The target is a helix-turn-helix domain-containing protein from Streptococcus, and the binder is a nanobody. Every structure and every binding outcome described here is computed; none is a laboratory measurement. Residues are numbered sequentially along each chain shown, not by an antibody scheme.

Target sequence: MCKHKIIDSIKKFDRKLAIIGDILRSKRLELSLEKRSREFFLEDRISKGLLEESSISIETLKNIENGKTMPTLSTLKVLSVALEVDFHELIDKIYEYI

Starting nanobody, the first parent sequence: QVQLVESGGGLVQAGDSLRLSCAASGRTSRIILLGWFRQAPGKERERVASIWSSGGDTDYADSVKGRFTISRDNAKRTLYLQMNTLKPEDTAVYYCAALDKDAYDYWGQGTQVTVSS

This is the structural model for those sequences.
Amino acid sequence: MCKHKIIDSIKKFDRKLAIIGDILRSKRLELSLEKRSREFFLEDRISKGLLEESSISIETLKNIENGKTMPTLSTLKVLSVALEVDFHELIDKIYEYI
Amino acid sequence: QVQLVESGGGLVQAGDSLRLSCAASGRTSRIILLGWFRQAPGKERERVASIWSSGGDTDYADSVKGRFTISRDNAKRTLYLQMNTLKPEDTAVYYCAALDKDAYDYWGQGTQVTVSS
Repeated sequence: MCKHKIIDSIKKFDRKLAIIGDILRSKRLELSLEKRSREFFLEDRISKGLLEESSISIETLKNIENGKTMPTLSTLKVLSVALEVDFHELIDKIYEYI
Repeated sequence: QVQLVESGGGLVQAGDSLRLSCAASGRTSRIILLGWFRQAPGKERERVASIWSSGGDTDYADSVKGRFTISRDNAKRTLYLQMNTLKPEDTAVYYCAALDKDAYDYWGQGTQVTVSS
């Protein structure tokens, strides 16, 4: 039963991904933008020049924030600018969970 | 420390609804993710549903999508699981669980749900 064994292995890693996701979600919500949605965040950041159009999809951001996927280094760099956080400080917060 | 106490389990018939509650106490401000798990006899514990403290996103096991709803009341520090259209396969001990910012998890003692055909 390969499917069930794979699911169990993913559960063991979900805790670290969940923590990384919470860190990034919290930084987004701390911006206190007019709307709290991911859609508005992306639109707002693009309109202010803090994010290039099509650099990150709504689904990519959602999966990262909800602990489904590990963000790549390049995605973290893009997000640090969009979140208005220092990239090295963001890496330091996440380091323990990679 | 966080303490979790489940309630609302019982014996019901297939097709019935049941609502589980989980009262949280202690240092709950650091909780980032809350969820319901279940364990049927002879099976491994599985995730049923989860909800994020910030943003309120939810996730469900495929077997319960469309039938179960997770929700919370922050003022009461209570997590809920509304279970509709119950099936005998939903028979299990249901556990409330929480994950905090330091990656510690907390578990309740569980509440039995039995669904007869």

### p.Gly55Asp, p.Asp57Gly, p.Ala103Leu

Two changes fall in CDR2 and one in CDR3. In the parent sequence, Gly55 lightly touches target Arg25 and Leu29. Asp57 forms a salt bridge with target Arg38 and a hydrogen bond with target Asn66, and the backbone of Ala103 hydrogen-bonds to target Arg15.

Predicted binding by this variant trails that of the parent sequence, which stays in place. Asp55 gains salt bridges with target Arg25 and Arg28, and Leu103 packs against Arg15, Ile19 and Tyr97. However, Gly57 keeps only a faint contact with Arg25, and binder Asp105 loses its salt bridge with Arg15. The new acid probably does not make up for the charge pairs lost elsewhere.

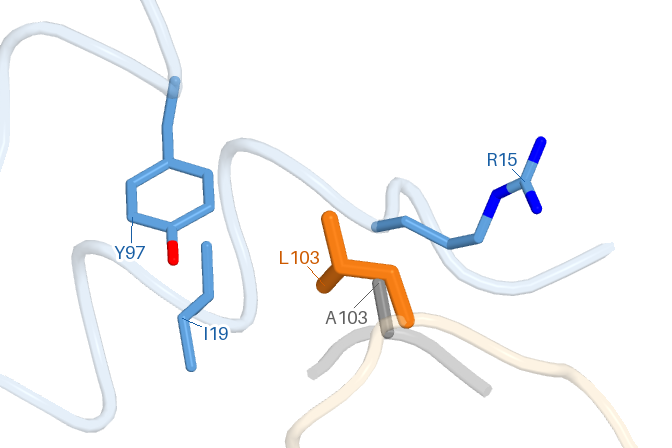
The p.Ala103Leu change, with the old side chain in gray, the new one in orange and target Arg15, Ile19 and Tyr97 in blue. In every panel, a dashed line is a polar contact in that particular model; the description keeps to bonds found in a majority of the models.

### p.Asp57Asn, p.Ala103Gly, p.Asp105Glu

Asp57 again starts with its salt bridge to target Arg38 and its hydrogen bond to Asn66. In CDR3, the Ala103 backbone and the Asp105 side chain both engage target Arg15.

This combination within the binding region is predicted to disfavor binding strongly, and the parent sequence is kept. Glu105 holds the salt bridge with Arg15 and adds contacts with target Lys12 and Phe13, and Gly103 retains its backbone hydrogen bond. Asn57 only grazes Arg25, Arg38 and Asn66. Asparagine is similar in size to aspartate but uncharged, so the lost charge is a likely contributor.

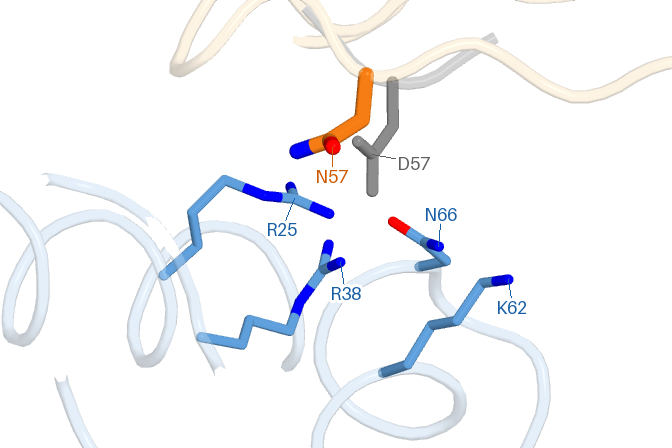
The p.Asp57Asn change beside target Arg25, Arg38, Lys62 and Asn66.

### p.Trp52Leu, p.Gly55Arg, p.Leu99Tyr

Trp52, in CDR2, packs against target Ala18, Arg25 and Asn66 and hydrogen-bonds to Asn66. Gly55 makes light contact with Arg25 and Leu29, while Leu99, in CDR3, packs on Arg15.

The computed outcome, with the parent sequence as the point of comparison, is a large loss, and the variant is set aside. The model does not settle on a reliable placement, so there are no new contacts to interpret. One plausible factor is Arg55, which brings positive charge towards a surface already rich in arginine.

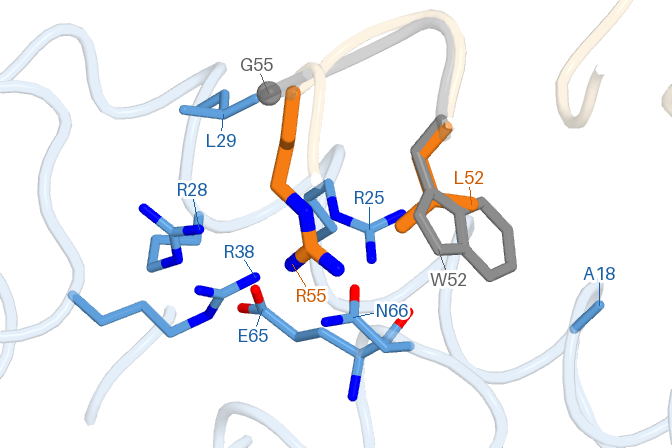
The p.Trp52Leu and p.Gly55Arg changes, laid onto the earlier design's pose, with target Ala18, Arg25, Arg28, Leu29, Arg38, Glu65 and Asn66.

### p.Asp105Glu

This single change lies late in CDR3, where Asp105 pairs with target Arg15 through a salt bridge.

Benchmarked against the parent sequence, this variant is predicted to rank higher for binding, and it becomes the new parent. Glu105 now packs on target Phe13 and Arg15, although the salt bridge is no longer seen. The pose shifts, and framework residue Phe37 gains packing on Lys11, Lys12 and Phe13. The longer acid may suit this shifted arrangement better. The result also suggests that the earlier loss involving Glu105 came from its companions, Asn57 and Gly103.

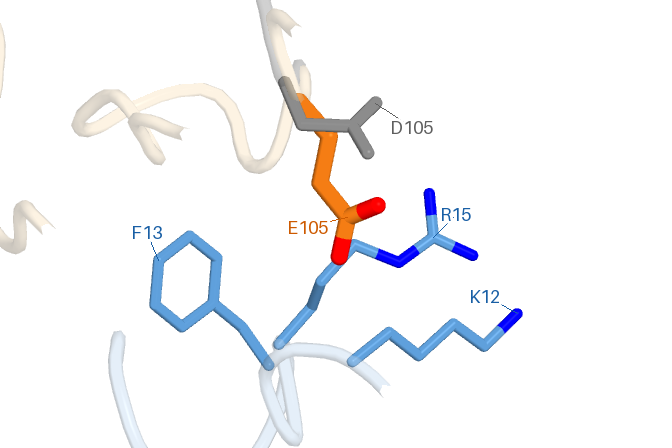
The p.Asp105Glu change beside target Lys12, Phe13 and Arg15.

### p.Trp52Tyr, p.Asp59Glu, p.Lys101Tyr

Trp52 packs on target Ala18, Arg25 and Asn66, with a hydrogen bond to Asn66. Asp59, also in CDR2, forms a salt bridge with target Lys68. Lys101, in CDR3, lightly touches Ile19, Asp22 and Tyr97.

For this variant, we'd expect binding to be much weaker than the parent sequence's, which remains the reference. Tyr52 still packs on Arg25 and Asn66 but loses Ala18, Glu59 keeps its salt bridge, and Tyr101 touches the same residues as before. Asp57 loses its hydrogen bond to Asn66 and sits near target Glu65, a like charge. The smaller aromatic ring at position 52 may fill the site less well, but the three effects cannot be separated here.

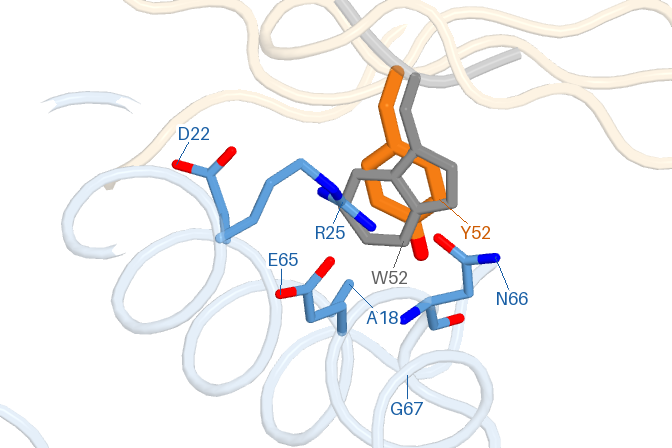
The p.Trp52Tyr change beside target Ala18, Asp22, Arg25, Glu65, Asn66 and Gly67.

### p.Asp57Lys

Only CDR2 position 57 changes, where Asp57 pairs with target Arg38 and hydrogen-bonds to Asn66.

Predicted binding by the p.Asp57Lys variant falls far short of the parent sequence's, so Asp57 stays. No dependable pose emerges from which to read contacts. The change swaps a negative charge for a positive one opposite an arginine, so repulsion is the likely reason.

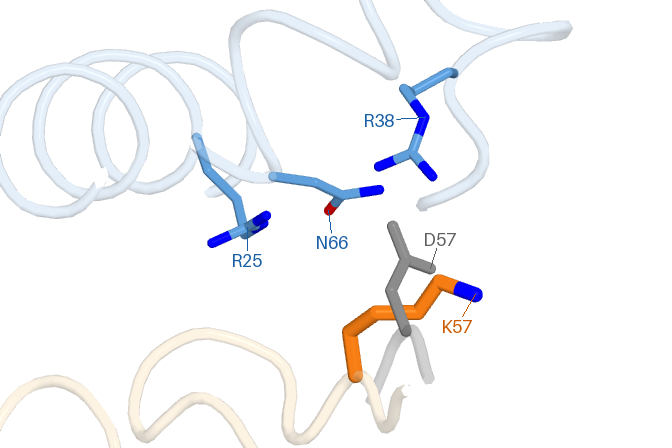
The p.Asp57Lys change beside target Arg25, Arg38 and Asn66.

### p.Asp59Glu

Asp59 forms a salt bridge with target Lys68 at the edge of CDR2. This variant tests the longer acid on its own.

p.Asp59Glu within the binding region is predicted to have a roughly neutral influence on binding, and it is not carried forward. Glu59 makes only light contact with target Asn66 and Lys68. Both residues carry the same negative charge, which may be what matters most here.

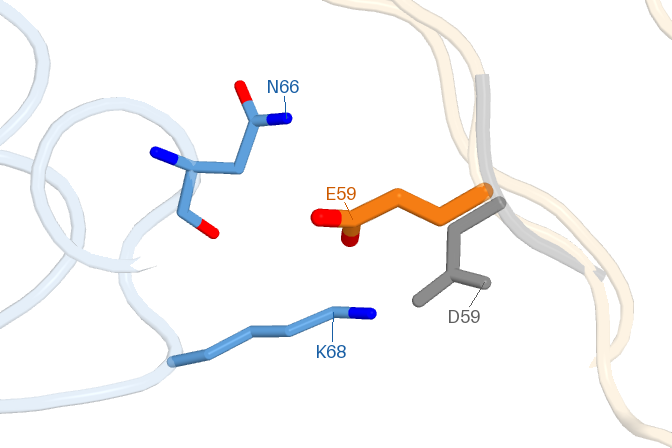
The p.Asp59Glu change beside target Asn66 and Lys68.

### p.Leu33Ala, p.Leu34Ser, p.Asp59Glu

In CDR1, Leu33 packs on target Phe13 and Leu34 lightly touches it. Asp59 again pairs with target Lys68.

The computed outcome, against the parent sequence, is a large loss, and the parent is retained. Ala33 and Ser34 still reach Phe13, and Glu59 keeps its salt bridge while adding a hydrogen bond to Asn66. Binder Ala97, however, no longer packs on Phe13. Since p.Asp59Glu alone is predicted to be neutral, the shrinking of the greasy CDR1 side chains is the likelier cause.

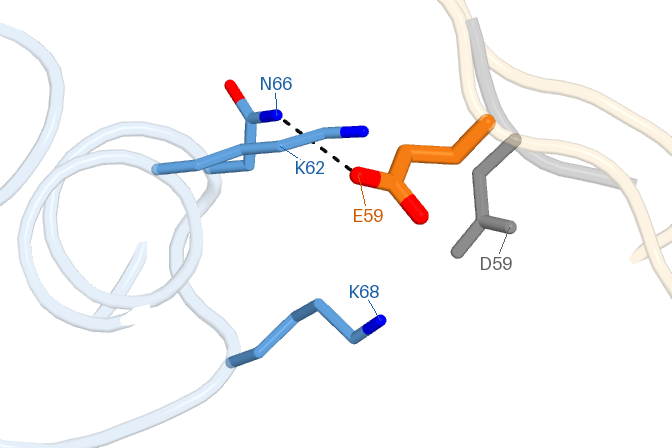
The p.Asp59Glu change in this variant, beside target Lys62, Asn66 and Lys68.

### p.Asp57Trp, p.Ala98Ile, p.Leu99Ser

Asp57 holds its salt bridge with target Arg38 and its hydrogen bond to Asn66. In CDR3, Ala98 lightly touches Phe13, and Leu99 packs on Phe13 and Arg15.

Benchmarked against the parent sequence, this variant is predicted to rank far lower for binding, and it is dropped. The modelled placement is too uncertain to supply new contacts. Trp57 cannot replace the negative charge facing Arg38, which probably contributes.

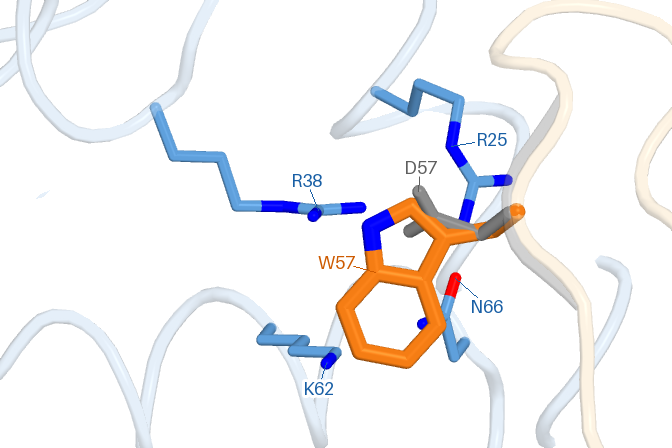
The p.Asp57Trp change, laid onto the earlier design's pose, with target Arg25, Arg38, Lys62 and Asn66.

### p.Ser54Thr, p.Leu99Val, p.Asp102Ser

Ser54, in CDR2, brushes target Arg25 and Leu29. Leu99 packs on Phe13 and Arg15, while Asp102, in CDR3, has no steady target contact.

For this variant, we'd expect binding to be stronger than the parent sequence's, and all three changes are carried forward. Thr54 packs on Arg25, Val99 preserves the contacts of Leu99, and Ser102 lightly touches Ile19. Binder Ser50 gains packing on Phe13, while Ala97 and Glu105 lose theirs. Threonine's extra methyl group may help at Arg25, but no single change can take the credit.

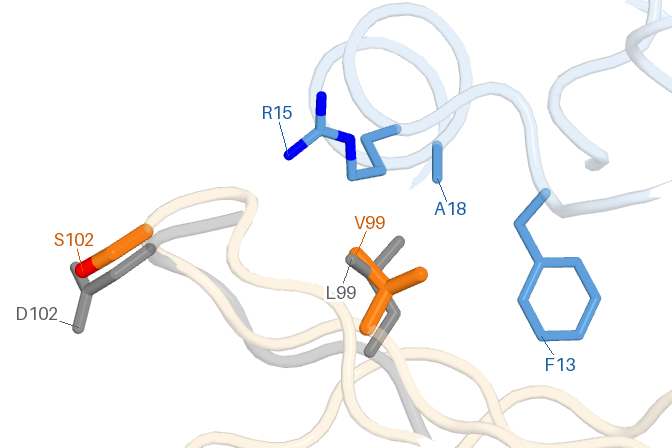
The p.Leu99Val and p.Asp102Ser changes beside target Phe13, Arg15 and Ala18.

### p.Lys101Tyr

Lys101 lightly touches target Ile19 and Tyr97 from CDR3. Here it changes alone.

Predicted binding by the p.Lys101Tyr variant trails that of the parent sequence by a wide margin, and Lys101 remains. Tyr101 makes the same light contacts. Ala97 regains packing on Phe13, while binder Arg47 comes near target Lys68, a like charge. These modest differences do not clearly explain so large a drop.

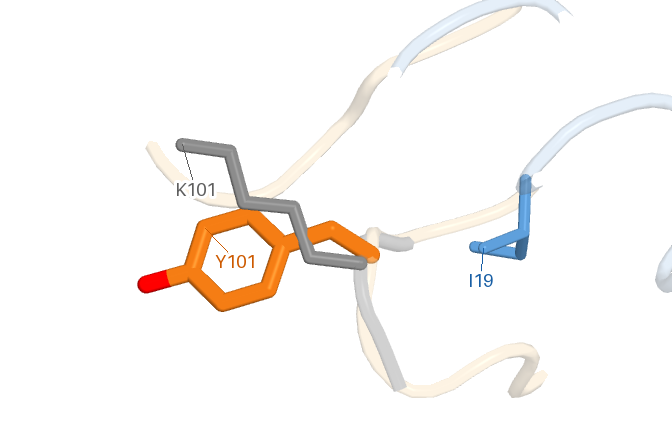
The p.Lys101Tyr change beside target Ile19.

### p.Gly55Asn, p.Ser102Lys, p.Tyr104Met

Gly55 lightly touches target Leu29, and Ser102 lightly touches Ile19. Tyr104, in CDR3, has no steady target contact.

This combination within the binding region is predicted to disfavor binding, and the parent sequence stands. Asn55 packs on and hydrogen-bonds to Arg25, but Thr54 loses its packing there and Asp57 loses a salt bridge with the same arginine. Lys102 still only brushes Ile19, and Met104 makes no steady contact. A neutral amide may be a poor exchange for the charge pair at Arg25.

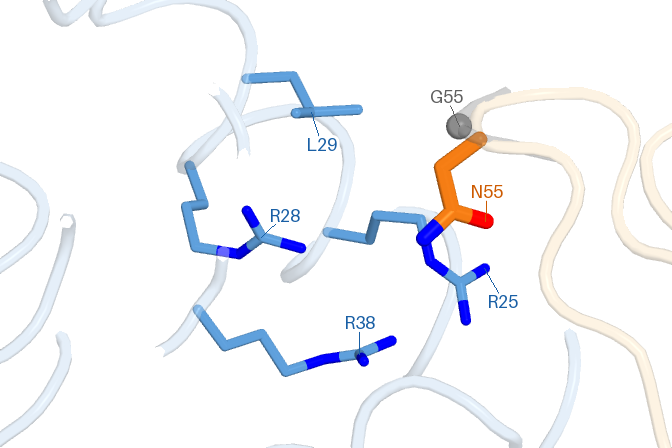
The p.Gly55Asn change beside target Arg25, Arg28, Leu29 and Arg38.

### p.Ser50Thr, p.Thr54Pro, p.Tyr104Ile

In CDR2, Ser50 packs on target Phe13 and Thr54 packs on Arg25. Tyr104 again lacks a steady partner on the target.

The computed outcome, relative to the parent sequence, is a large loss, and none of the changes is kept. Thr50 touches Phe13 only lightly, Pro54 still packs on Arg25, and Ile104 remains without a steady contact. Ala97 and Glu105 even gain contacts with Phe13, so the contacts leave the size of the loss unexplained.

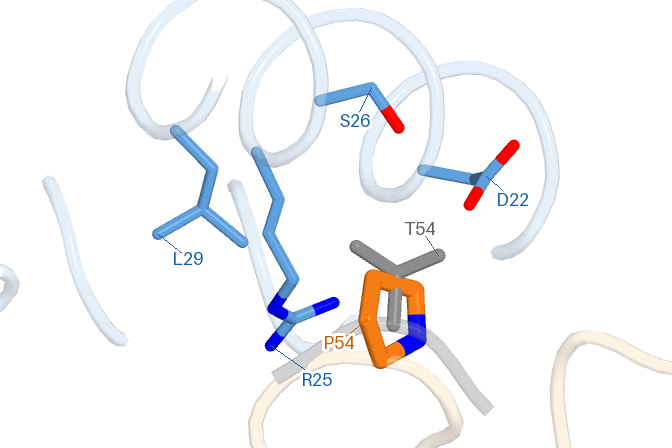
The p.Thr54Pro change beside target Asp22, Arg25, Ser26 and Leu29.

### p.Ile32Gln, p.Thr54Met, p.Asp100Gly

Ile32, in CDR1, packs on target Ala18, Ile19 and Asp22. Thr54 packs on Arg25, and Asp100, in CDR3, lightly touches Ile19.

Benchmarked against the parent sequence, this variant is predicted to rank far lower for binding, and it is discarded. The model offers no trustworthy new interface. Gln32 puts a polar side chain where a greasy one met Ala18 and Ile19, a likely part of the problem.

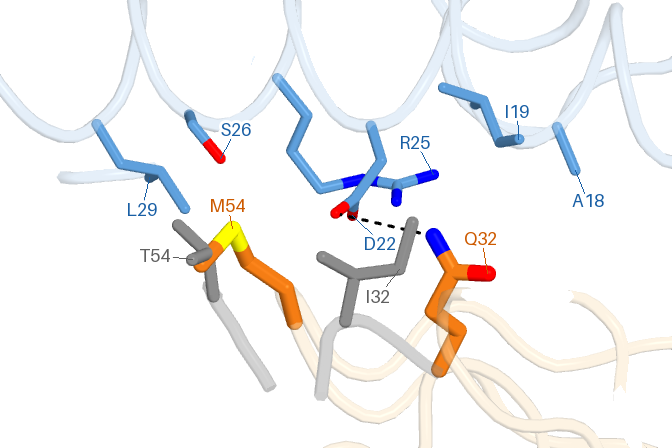
The p.Thr54Met and p.Ile32Gln changes beside target Ala18, Ile19, Asp22, Arg25, Ser26 and Leu29.

### p.Ser50Asn, p.Lys101Tyr, p.Ala103Pro

Ser50 packs on target Phe13, and Lys101 lightly touches Ile19 and Tyr97. Ala103 packs on Ile19 and hydrogen-bonds to Arg15 through its backbone.

For this variant, we'd expect binding to be stronger than the parent sequence's, and it becomes the new parent. Asn50 still packs on Phe13. Tyr101 now packs on Ile19 and Ile23 and hydrogen-bonds to Asp22. Pro103 only grazes Arg15, but the Ser102 backbone supplies a hydrogen bond to it. Tyrosine, both aromatic and polar, suits this mixed patch; because it fares badly alone, its benefit probably depends on its companions.

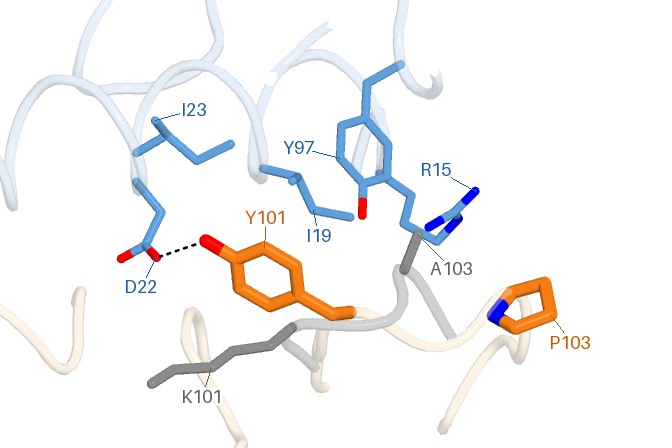
The p.Lys101Tyr and p.Ala103Pro changes beside target Arg15, Ile19, Asp22, Ile23 and Tyr97.

### p.Ile32Asn, p.Asp57Glu, p.Asp100Val

Ile32 packs on target Ile19 and Asp22. Asp57 forms a salt bridge with Arg38 while lying near Glu65, and Asp100 lightly touches Arg15 and Ile19.

Predicted binding by this variant trails far behind that of the parent sequence, which is retained. No firm pose is available to show what replaces the old contacts. Asn32 is polar where the site favors a greasy side chain, which may account for part of the loss.

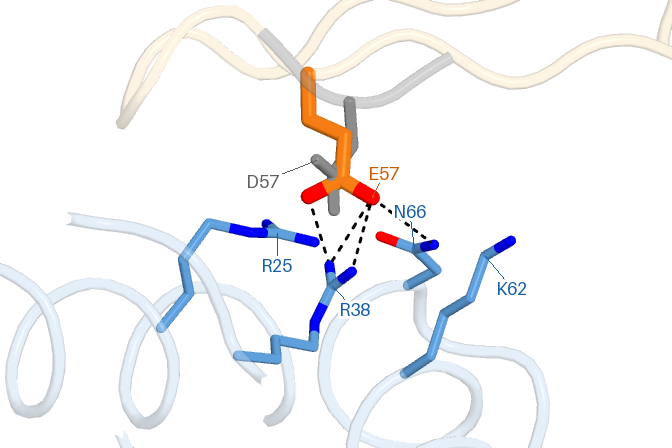
The p.Asp57Glu change beside target Arg25, Arg38, Lys62 and Asn66.

### The final design

The best design overall is the variant carrying p.Ser50Asn, p.Lys101Tyr and p.Ala103Pro on top of the earlier accepted changes. It is predicted to bind far better than the starting nanobody, through a confidently modelled interface.

Final sequence: QVQLVESGGGLVQAGDSLRLSCAASGRTSRIILLGWFRQAPGKERERVANIWSTGGDTDYADSVKGRFTISRDNAKRTLYLQMNTLKPEDTAVYYCAAVDYSPYEYWGQGTQVTVSS

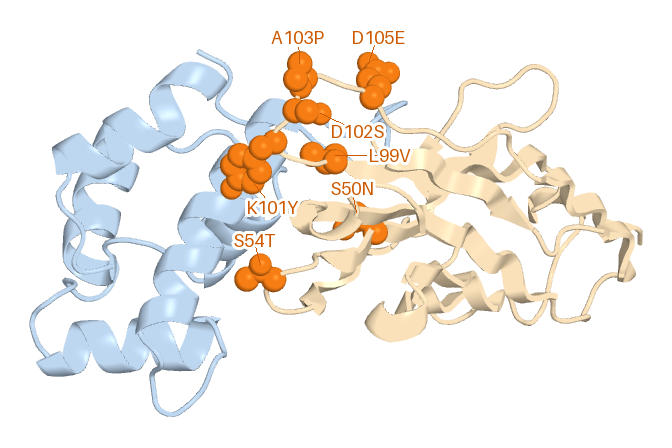
The whole final complex, with the target in pale blue, the binder in pale orange and the side chains that differ from the start shown as orange spheres.

### What this target wants from a binder

The predictions favor negative charge against the target's basic surface. Asp57 faces Arg38, and lysine there is heavily penalized even as a lone change. Glycine, asparagine, tryptophan and glutamate at that position also appear only in losing variants, though always with other changes. Position 59 wants an acid near Lys68, with aspartate and glutamate predicted to be about equal. At position 105, glutamate is favored over aspartate.

The greasy contacts matter too. Ile32 meets Ile19, and both polar replacements occur in losing combinations. Leu33 packs on Phe13, and position 99 accepts leucine or valine against Phe13 and Arg15. Trp52 bridges Ala18, Arg25 and Asn66, and neither leucine nor tyrosine appears there in a successful variant.

Tyr101 is favored only alongside Asn50 and Pro103, so it should be treated as part of a set. The predictions advise against adding positive charge opposite the arginines, putting polar groups at position 32, or replacing Gly55, though the evidence on the last two comes only from combined changes.